Fitting a minibinder to a MarR-type protein

The surface this binder covers is made of helices, a short loop and the edge of a strand, with hydrophobic patches set among charged side chains. It belongs to an HTH MarR-type domain-containing protein from Bacillota, and the binder is a 70-residue miniprotein. All the structures and binding effects here come from computation, and none has been measured.

Target sequence: MIQKNQSLKKEEEVVQSFVAINKEIIKFTNQNASSLGLTVLQMGILNTIYGIPNITLKSISERLSVPKSTVSVNVDELVNLGLIERKPSSEDRREVKLKVTTQGRETSIKAIENSTSYKAMSLALEQLQETEIQTLLHIHKNLLNSLQQLN

Starting binder: MTAKEFLKSILRVRKGELSEEDIAFIKSIVLSENGENVYEKFKKKGFSGESAKQLLNNIAAIKYLAEEEQ

Here is the predicted structure of the unmutated complex.
């Protein structure tokens, strides 16, 4: 027997499969943001403000794990695009609150609708039976739970 | 898809761990005009840190679905 561990790298094959699928899923997100004239980060910031009205730059930075300076630059551009507005806090004038405009709300709703429609994924899943889809979801849930327990 | 179905999906809760009271609380928070301390409000209600993070990560979608159901 001269065959080495090639078939015994199942964990590598599984990880590589997740990486490949995730790259394709990231393309959907990029296409969604691009269709709205936004970067992925800008779409994320806009959706955060839609979901949490009157949020601060600090809170966005913490939630997205992005430096506050980077958030501030992208917030400036979203203001220039007419999608969000700054409002001073009535309690703390140094604390700026962020709110979507009418156009910003509509843009965020389009982003959410595009994300939840998953057109490309829906087409890909047409090649699978419902039982296969449910098995896939079950396996992912169990694997995720196992991985989280090891951390 | 309903907000309830979406919440069950993202929280990966066991049977019975997401009550109608929990769903109503989440909806009340996401429909609120006050966005401060949302994470802490979920934690104070009894959601785990992981569940509170999942709610925040998906808050825009939850809000969208909750608004559709009004």
């Amino acid at each position: 027997m001269i065959q080495k561990n090639q078939s015994l790298k199942k964990e590598e094959e599984v990880v590589q499969s997740f990486v490949a699928i995730n790259k394709e899923i990231i393309k959907f997100t990029n296409q969604n943001a691009s269709s709205l004239g936004l970067t992925v980060l800008q779409m994320g910031i806009l959706n955060t403000i839609y979901g949490i009205p009157n949020i601060t730059l600090k809170s966005i930075s913490e939630r997205l794990s992005v430096p506050k300076s980077t958030v501030s630059v992208n917030v400036d551009e979203l203001v220039n695009l007419g999608l969000i507005e700054r409002k001073p806090s009535s309690e703390d004038r140094r604390e700026v609150k962020l709110k979507v405009t009418t156009q910003g709300r509509e843009t965020s709703i389009k982003a959410i609708e595009n994300s939840t429609s998953y057109k490309a994924m829906s087409l890909a899943l047409e090649q699978l039976q419902e039982t296969e889809i449910q098995t896939l979801l079950h396996i992912h849930k169990n694997l995720l739970n196992s991985l989280q327990q090891l951390n | 898809m309903t907000a309830k179905e979406f919440l069950k999906s993202i929280l990966r809760v066991r049977k019975g761990e997401l009550s109608e009271e929990d769903i109503a609380f989440i909806k009340s928070i996401v429909l609120s005009e006050n966005g401060e301390n949302v994470y802490e409000k979920f934690k104070k209600k009894g959601f785990s840190g992981e569940s509170a993070k999942q709610l925040l990560n998906n808050i825009a979608a939850i809000k969208y679905l909750a608004e559709e159901e009004q």

The binder's fourth helix lies across the target's Asn47, Tyr50, Gly51 and Ile52, reaching Arg63 on one side and Arg105, Ile109, Ile112 and Glu113 on the other. A binder loop meets the target's Pro53, Asn54 and Lys97. Mutations are always in the binder, and each variant is compared with the baseline, the best design up to that point.

The first variant combines S32D and I59L and is predicted to be deleterious. Loop residue Ser32 only grazes the target's Pro53, and aspartate makes no lasting contact. On the fourth helix, Ile59 rests against the target's Gly51 and Ile52, while leucine reaches only Ile52. A poorer fit there could be the cost, but either mutation may be responsible.

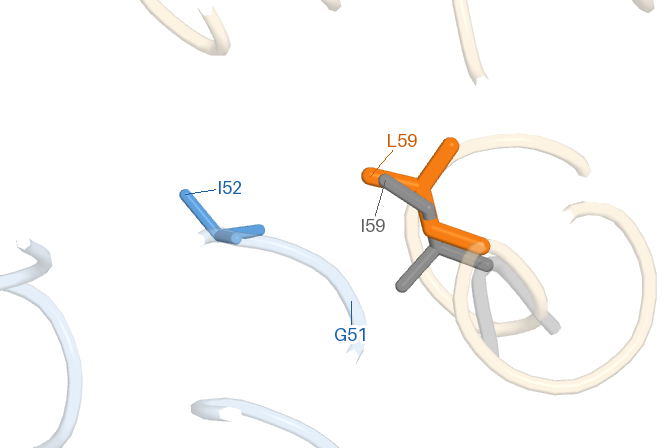
I59L beside the target's Gly51 and Ile52, with the old side chain in gray, the new one in orange and target residues in blue. In every panel, a dashed line is a polar contact in that particular model; some don't hold up in repeat predictions, and the text doesn't count them.

E33L, in the binder's loop, is predicted to be strongly deleterious, and no reliable bound structure emerges. Glu33 forms a backbone hydrogen bond with the target's Asn54. Leucine has the same backbone, so the trouble may lie in putting a greasy side chain on a polar loop.

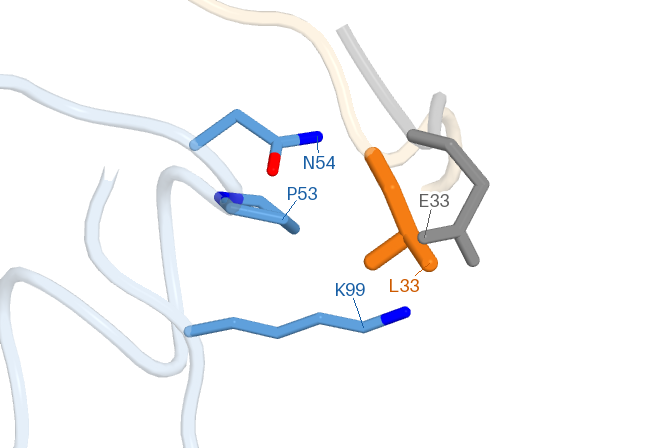
E33L laid onto the baseline's pose, near the target's Pro53, Asn54 and Lys99.

For I23E, the prediction is neutral. This position on the second helix makes no lasting contact with the target as either residue, which may be why it accepts a charge. The baseline stays as it is.

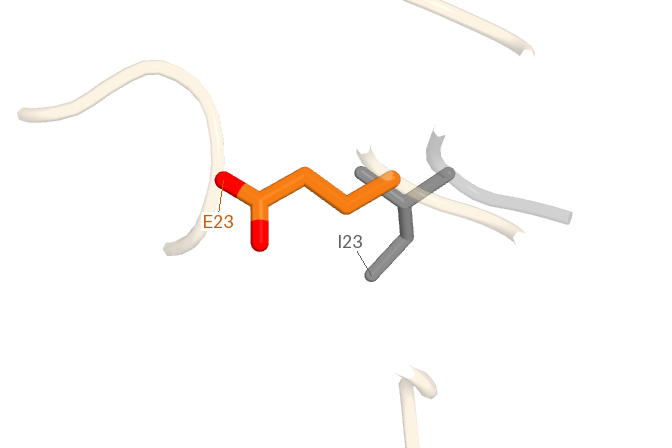
I23E, with no target residue close enough to draw.

I59M is predicted to be beneficial and becomes the baseline. Methionine lies against the target's Gly51 and Ile52 just as isoleucine does, so the contacts alone don't explain the gain. Its flexible, unbranched chain may settle more closely over the glycine, where the target has no side chain in the way.

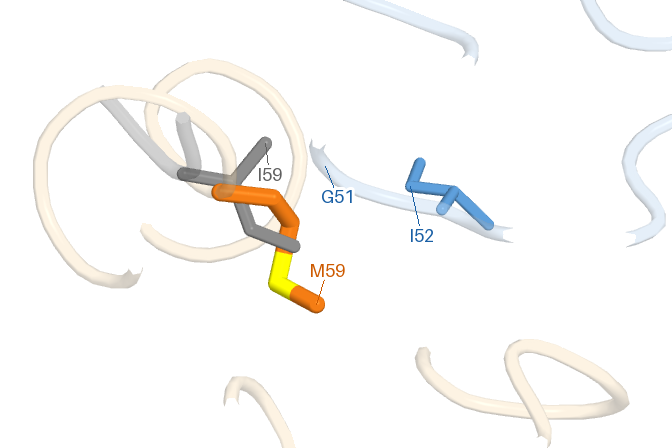
I59M against the target's Gly51 and Ile52.

Adding a methyl group to the fourth helix with G49A is predicted to be deleterious. Neither glycine nor alanine steadily touches the target, leaving no obvious explanation at the interface.

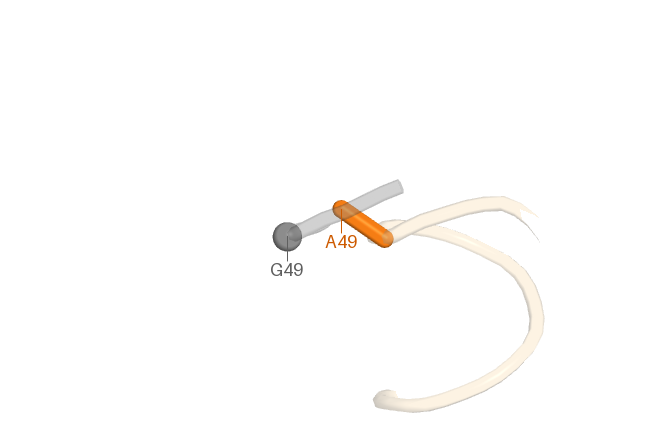
G49A, with no target residue within drawing range.

S32A comes out neutral in the prediction and is not kept. Alanine brushes the target's Pro53 as lightly as serine does, so the hydroxyl seems dispensable.

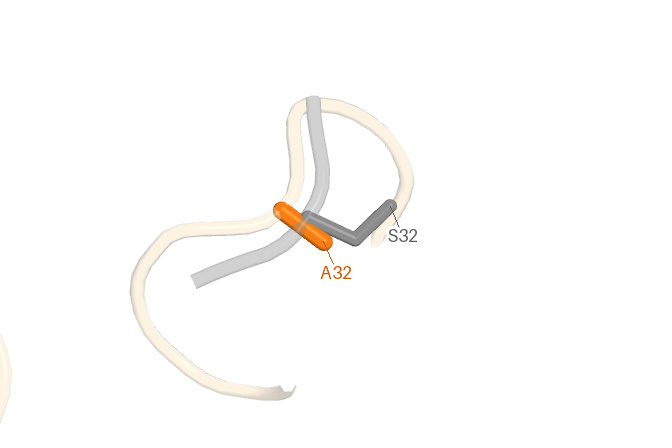
S32A, shown without target residues because none is close enough.

Together, L56V and N57W are predicted to be strongly deleterious, leaving the binder's placement uncertain. In the baseline, Leu56 leans on the target's Arg63 and shares a backbone hydrogen bond with it, while Asn57 just reaches the same arginine. Valine is shorter and less suited to a helix, and tryptophan is bulky, so either could upset this corner.

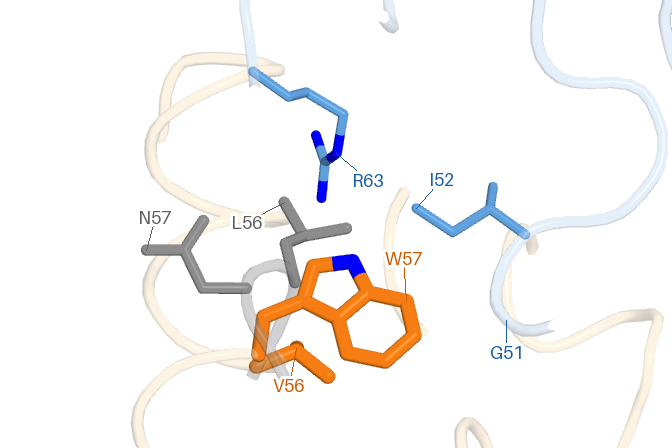
L56V and N57W laid onto the baseline's pose, with the target's Gly51, Ile52 and Arg63.

A60S is predicted to have a large deleterious effect, with no dependable model of the complex. Ala60 sits against the target's Asn47 and Tyr50, in the middle of the binding helix. Serine is barely larger, which suggests that this spot tolerates a hydroxyl poorly.

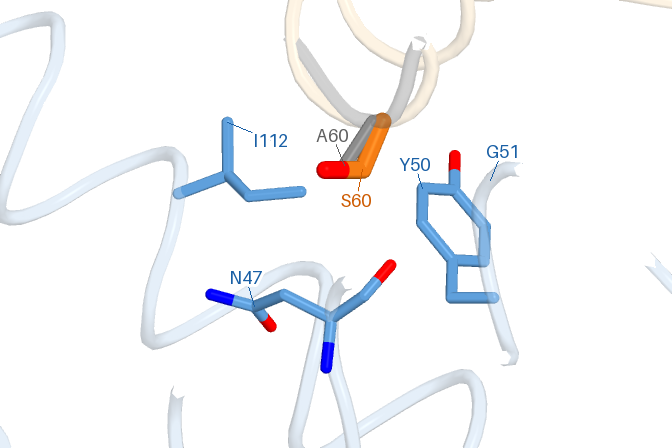
A60S laid onto the baseline's pose, facing the target's Asn47, Tyr50, Gly51 and Ile112.

At the same position, A60N is predicted to be strongly deleterious, again without a trustworthy pose. Asparagine brings both bulk and polarity to the space beside the target's Asn47 and Tyr50. The two substitutions point to a snug site suited to a small, nonpolar side chain.

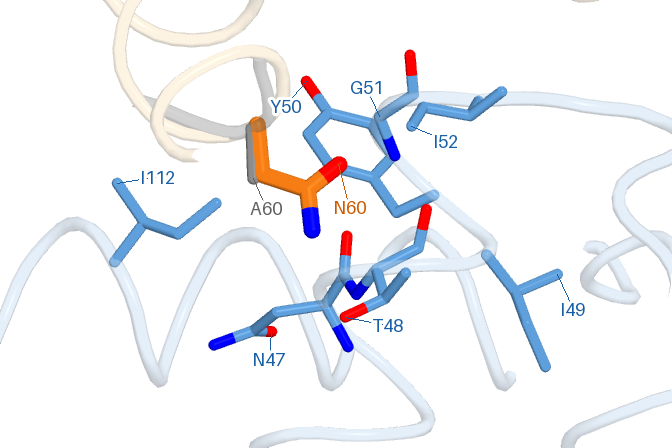
A60N laid onto the baseline's pose, among target residues including Asn47, Tyr50 and Ile112.

Pairing I29V with N57D is predicted to be beneficial, and both mutations enter the baseline. Position 29, on the second helix, makes no lasting target contact before or after. At position 57, asparagine's glancing touch on the target's Arg63 becomes a salt bridge, since aspartate offers a negative charge in nearly the same shape. That is a plausible source of the gain, though neither mutation is tested alone.

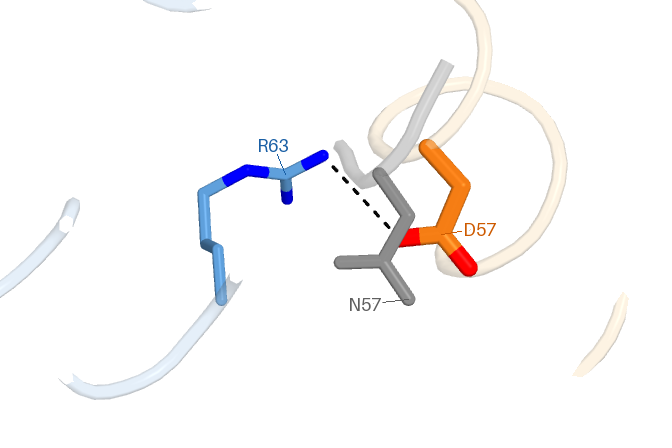
N57D next to the target's Arg63.

With D57S, the predicted effect is strongly deleterious and the binding pose becomes uncertain. Serine lacks the charge for aspartate's salt bridge to the target's Arg63. Uncharged asparagine does support a pose in earlier designs, so serine's shorter reach may matter too.

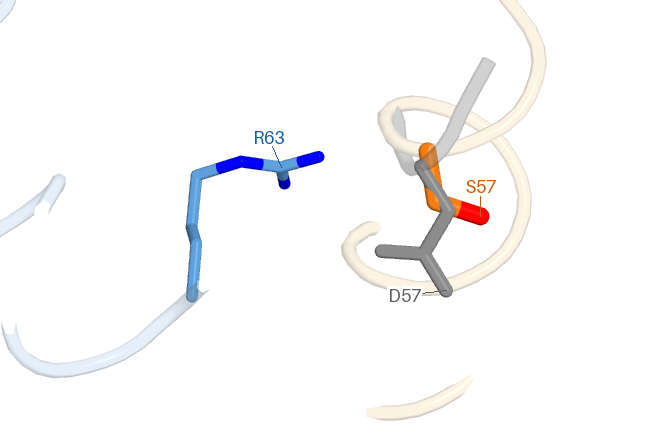
D57S laid onto the baseline's pose, beside the target's Arg63.

R12Q is predicted to be neutral, and the baseline is unchanged. From a binder loop, Arg12 rests on the target's Lys141 and hydrogen bonds to Asn145 and Gln148, whereas glutamine merely skims Lys141. These outlying contacts apparently contribute little, perhaps because water can readily replace them.

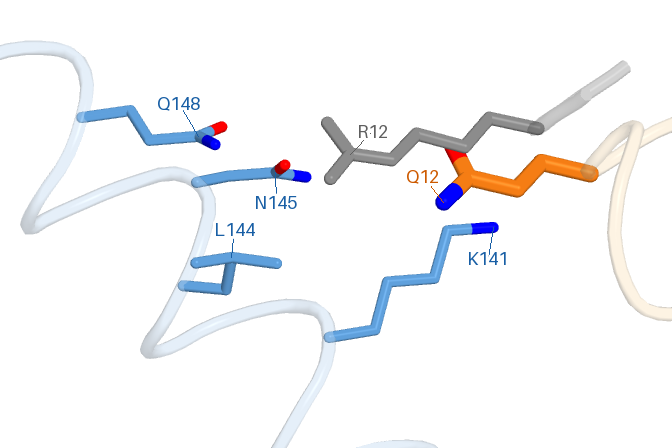
R12Q near the target's Lys141, Leu144, Asn145 and Gln148.

The prediction for Y64S is deleterious. Tyr64 covers the target's Ile109, Ile112 and Glu113 and hydrogen bonds to that glutamate. Serine keeps only Ile112 from this patch. It gains a backbone hydrogen bond with the target's Tyr50, and the binder's Glu67 now presses against Tyr50 too, but these seem a poor exchange for the ring's broad cover.

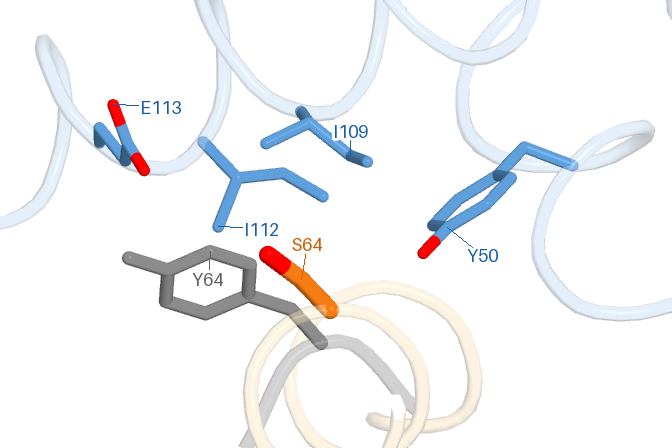
Y64S with the target's Tyr50, Ile109, Ile112 and Glu113.

K53E reverses a charge on the fourth helix, is predicted to be beneficial and joins the baseline. Lys53 has no steady partner on the target, while glutamate forms a salt bridge and a backbone hydrogen bond with Arg63. The binder's Leu56 gives up its own backbone bond to that arginine. The likely advantage is that the target's positive charge now sits between acidic neighbors, Glu53 and Asp57, a helical turn apart.

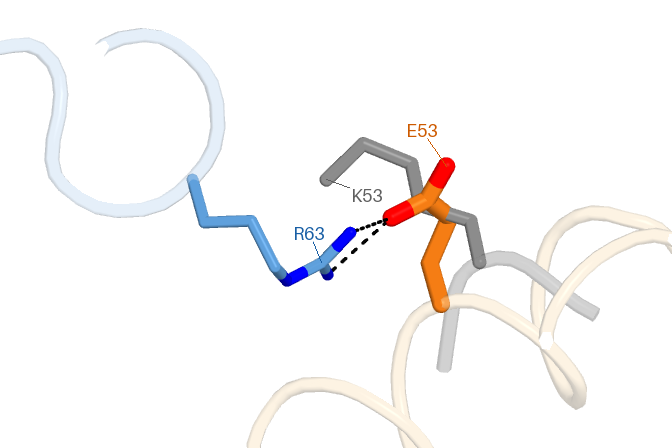
K53E beside the target's Arg63.

A variant carrying E50Q and D57F is predicted to be strongly deleterious and yields no reliable pose. The binder's Glu50 has no steady target contact to lose. Asp57 does have one, its salt bridge to the target's Arg63, which a bulky, uncharged phenylalanine cannot form.

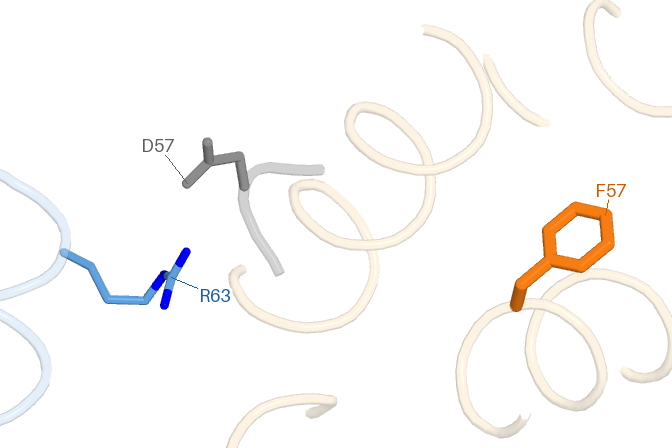
D57F laid onto the baseline's pose, next to the target's Arg63.

On its own, E50Q is predicted to be neutral and is not adopted. Glutamine adds only a faint touch on the target's Gln148. This points to D57F as the cause of the previous result.

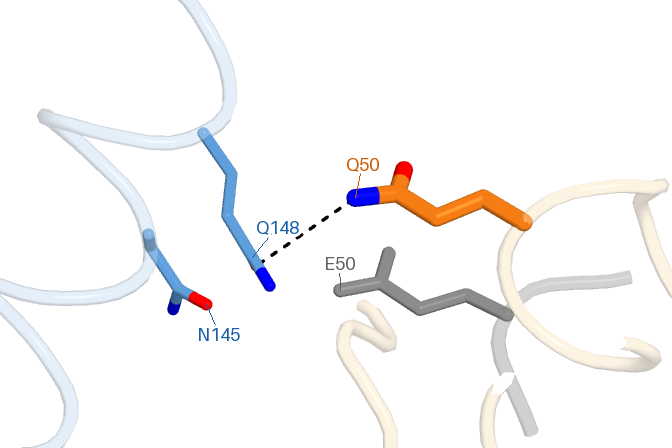
E50Q near the target's Asn145 and Gln148.

K63E is predicted to be strongly deleterious, and the binder can no longer be placed with confidence. Its Lys63 lies along the target's Tyr50 and hydrogen bonds to that residue's backbone. Glutamate is shorter and cannot donate a hydrogen bond to a backbone carbonyl, so it probably fails at both jobs.

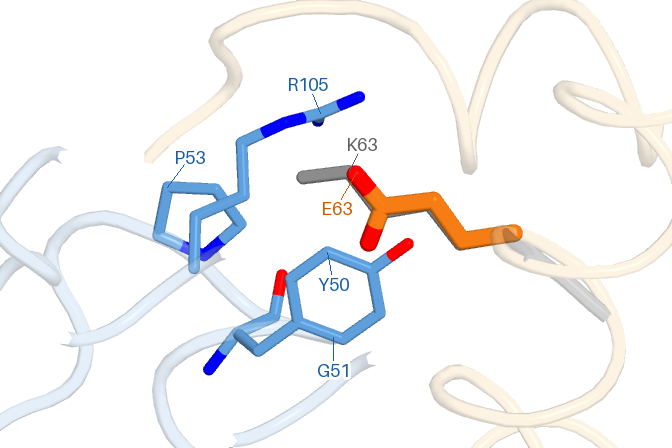
K63E laid onto the baseline's pose, with the target's Tyr50, Gly51, Pro53 and Arg105.

Combining E50S with K63R is predicted to be neutral, and neither is carried forward. The binder's position 50 stays out of steady contact. Arginine, another long, positive donor, preserves lysine's interactions with the target's Tyr50 and also reaches Pro53. In the binder's loop, Asn34 loses its hydrogen bond to the target's Asn54, while Glu33 gains one through the backbone.

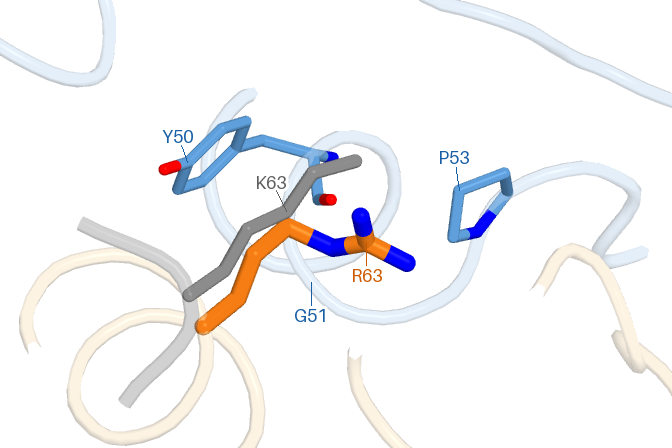
K63R against the target's Tyr50, Gly51 and Pro53.

M59I together with E68K gives a neutral prediction, so the baseline stands. Isoleucine keeps methionine's contacts with the target's Gly51 and Ile52. Lysine removes the like-charge pairing of Glu68 with the target's Glu113, but finds no steady partner. The binder's Tyr64 also gains a backbone hydrogen bond with the target's Tyr50, and Glu67 settles against that tyrosine. Relief from repulsion may offset the loss of methionine, though this variant cannot separate the two.

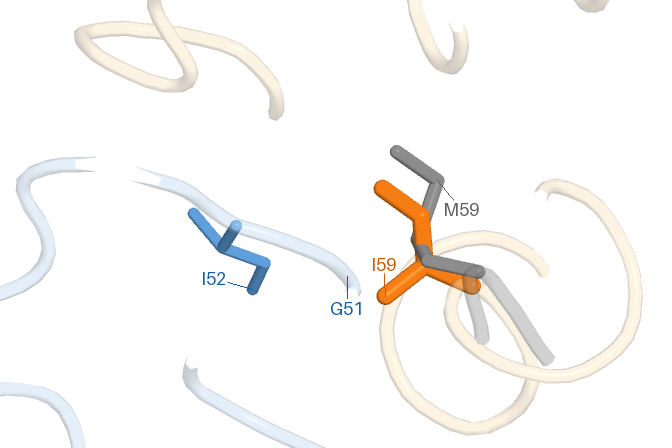
M59I beside the target's Gly51 and Ile52.

The best design overall carries I29V, K53E, N57D and I59M. Their combined effect relative to the start is predicted to be strongly beneficial, and the interface is modelled with confidence.

Final binder: MTAKEFLKSILRVRKGELSEEDIAFIKSVVLSENGENVYEKFKKKGFSGESAEQLLDNMAAIKYLAEEEQ

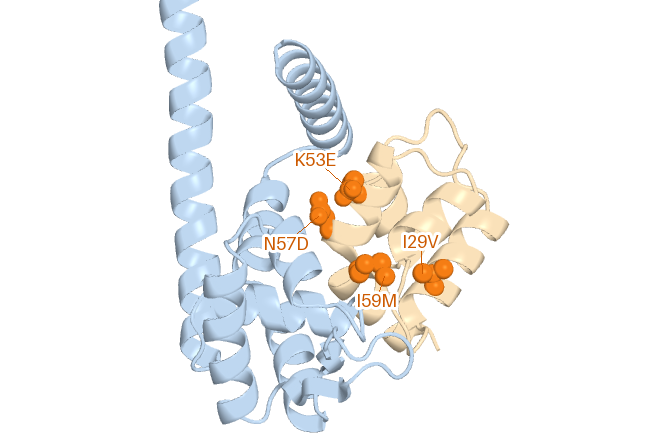
The final complex, with the target in pale blue, the binder in pale orange and the side chains that differ from the start as orange spheres.

The predictions favor a binder whose fourth helix meets the target's Arg63 with acidic residues at 53 and 57, with Leu56 alongside. They favor methionine at 59 over the target's Gly51 and Ile52, alanine at 60 against Asn47 and Tyr50, a long, positive side chain at 63 for Tyr50's backbone, and tyrosine at 64 across Ile109, Ile112 and Glu113. The modelled interface also uses the binder's Glu67 to reach the target's Tyr50 and Arg105, and loop residues 34 to 36 to hold Pro53, Asn54 and Lys97, though none of these binder positions is varied here.

On the binder, the predictions argue against polar or larger residues at 60, serine or an aromatic ring at 57, a negative charge at 63, a small residue at 64, leucine at 33 and alanine at 49. Positions 12, 23 and 50 appear more forgiving, so what this target seems to want most is a close fit around its Tyr50 and negative charge beside its Arg63.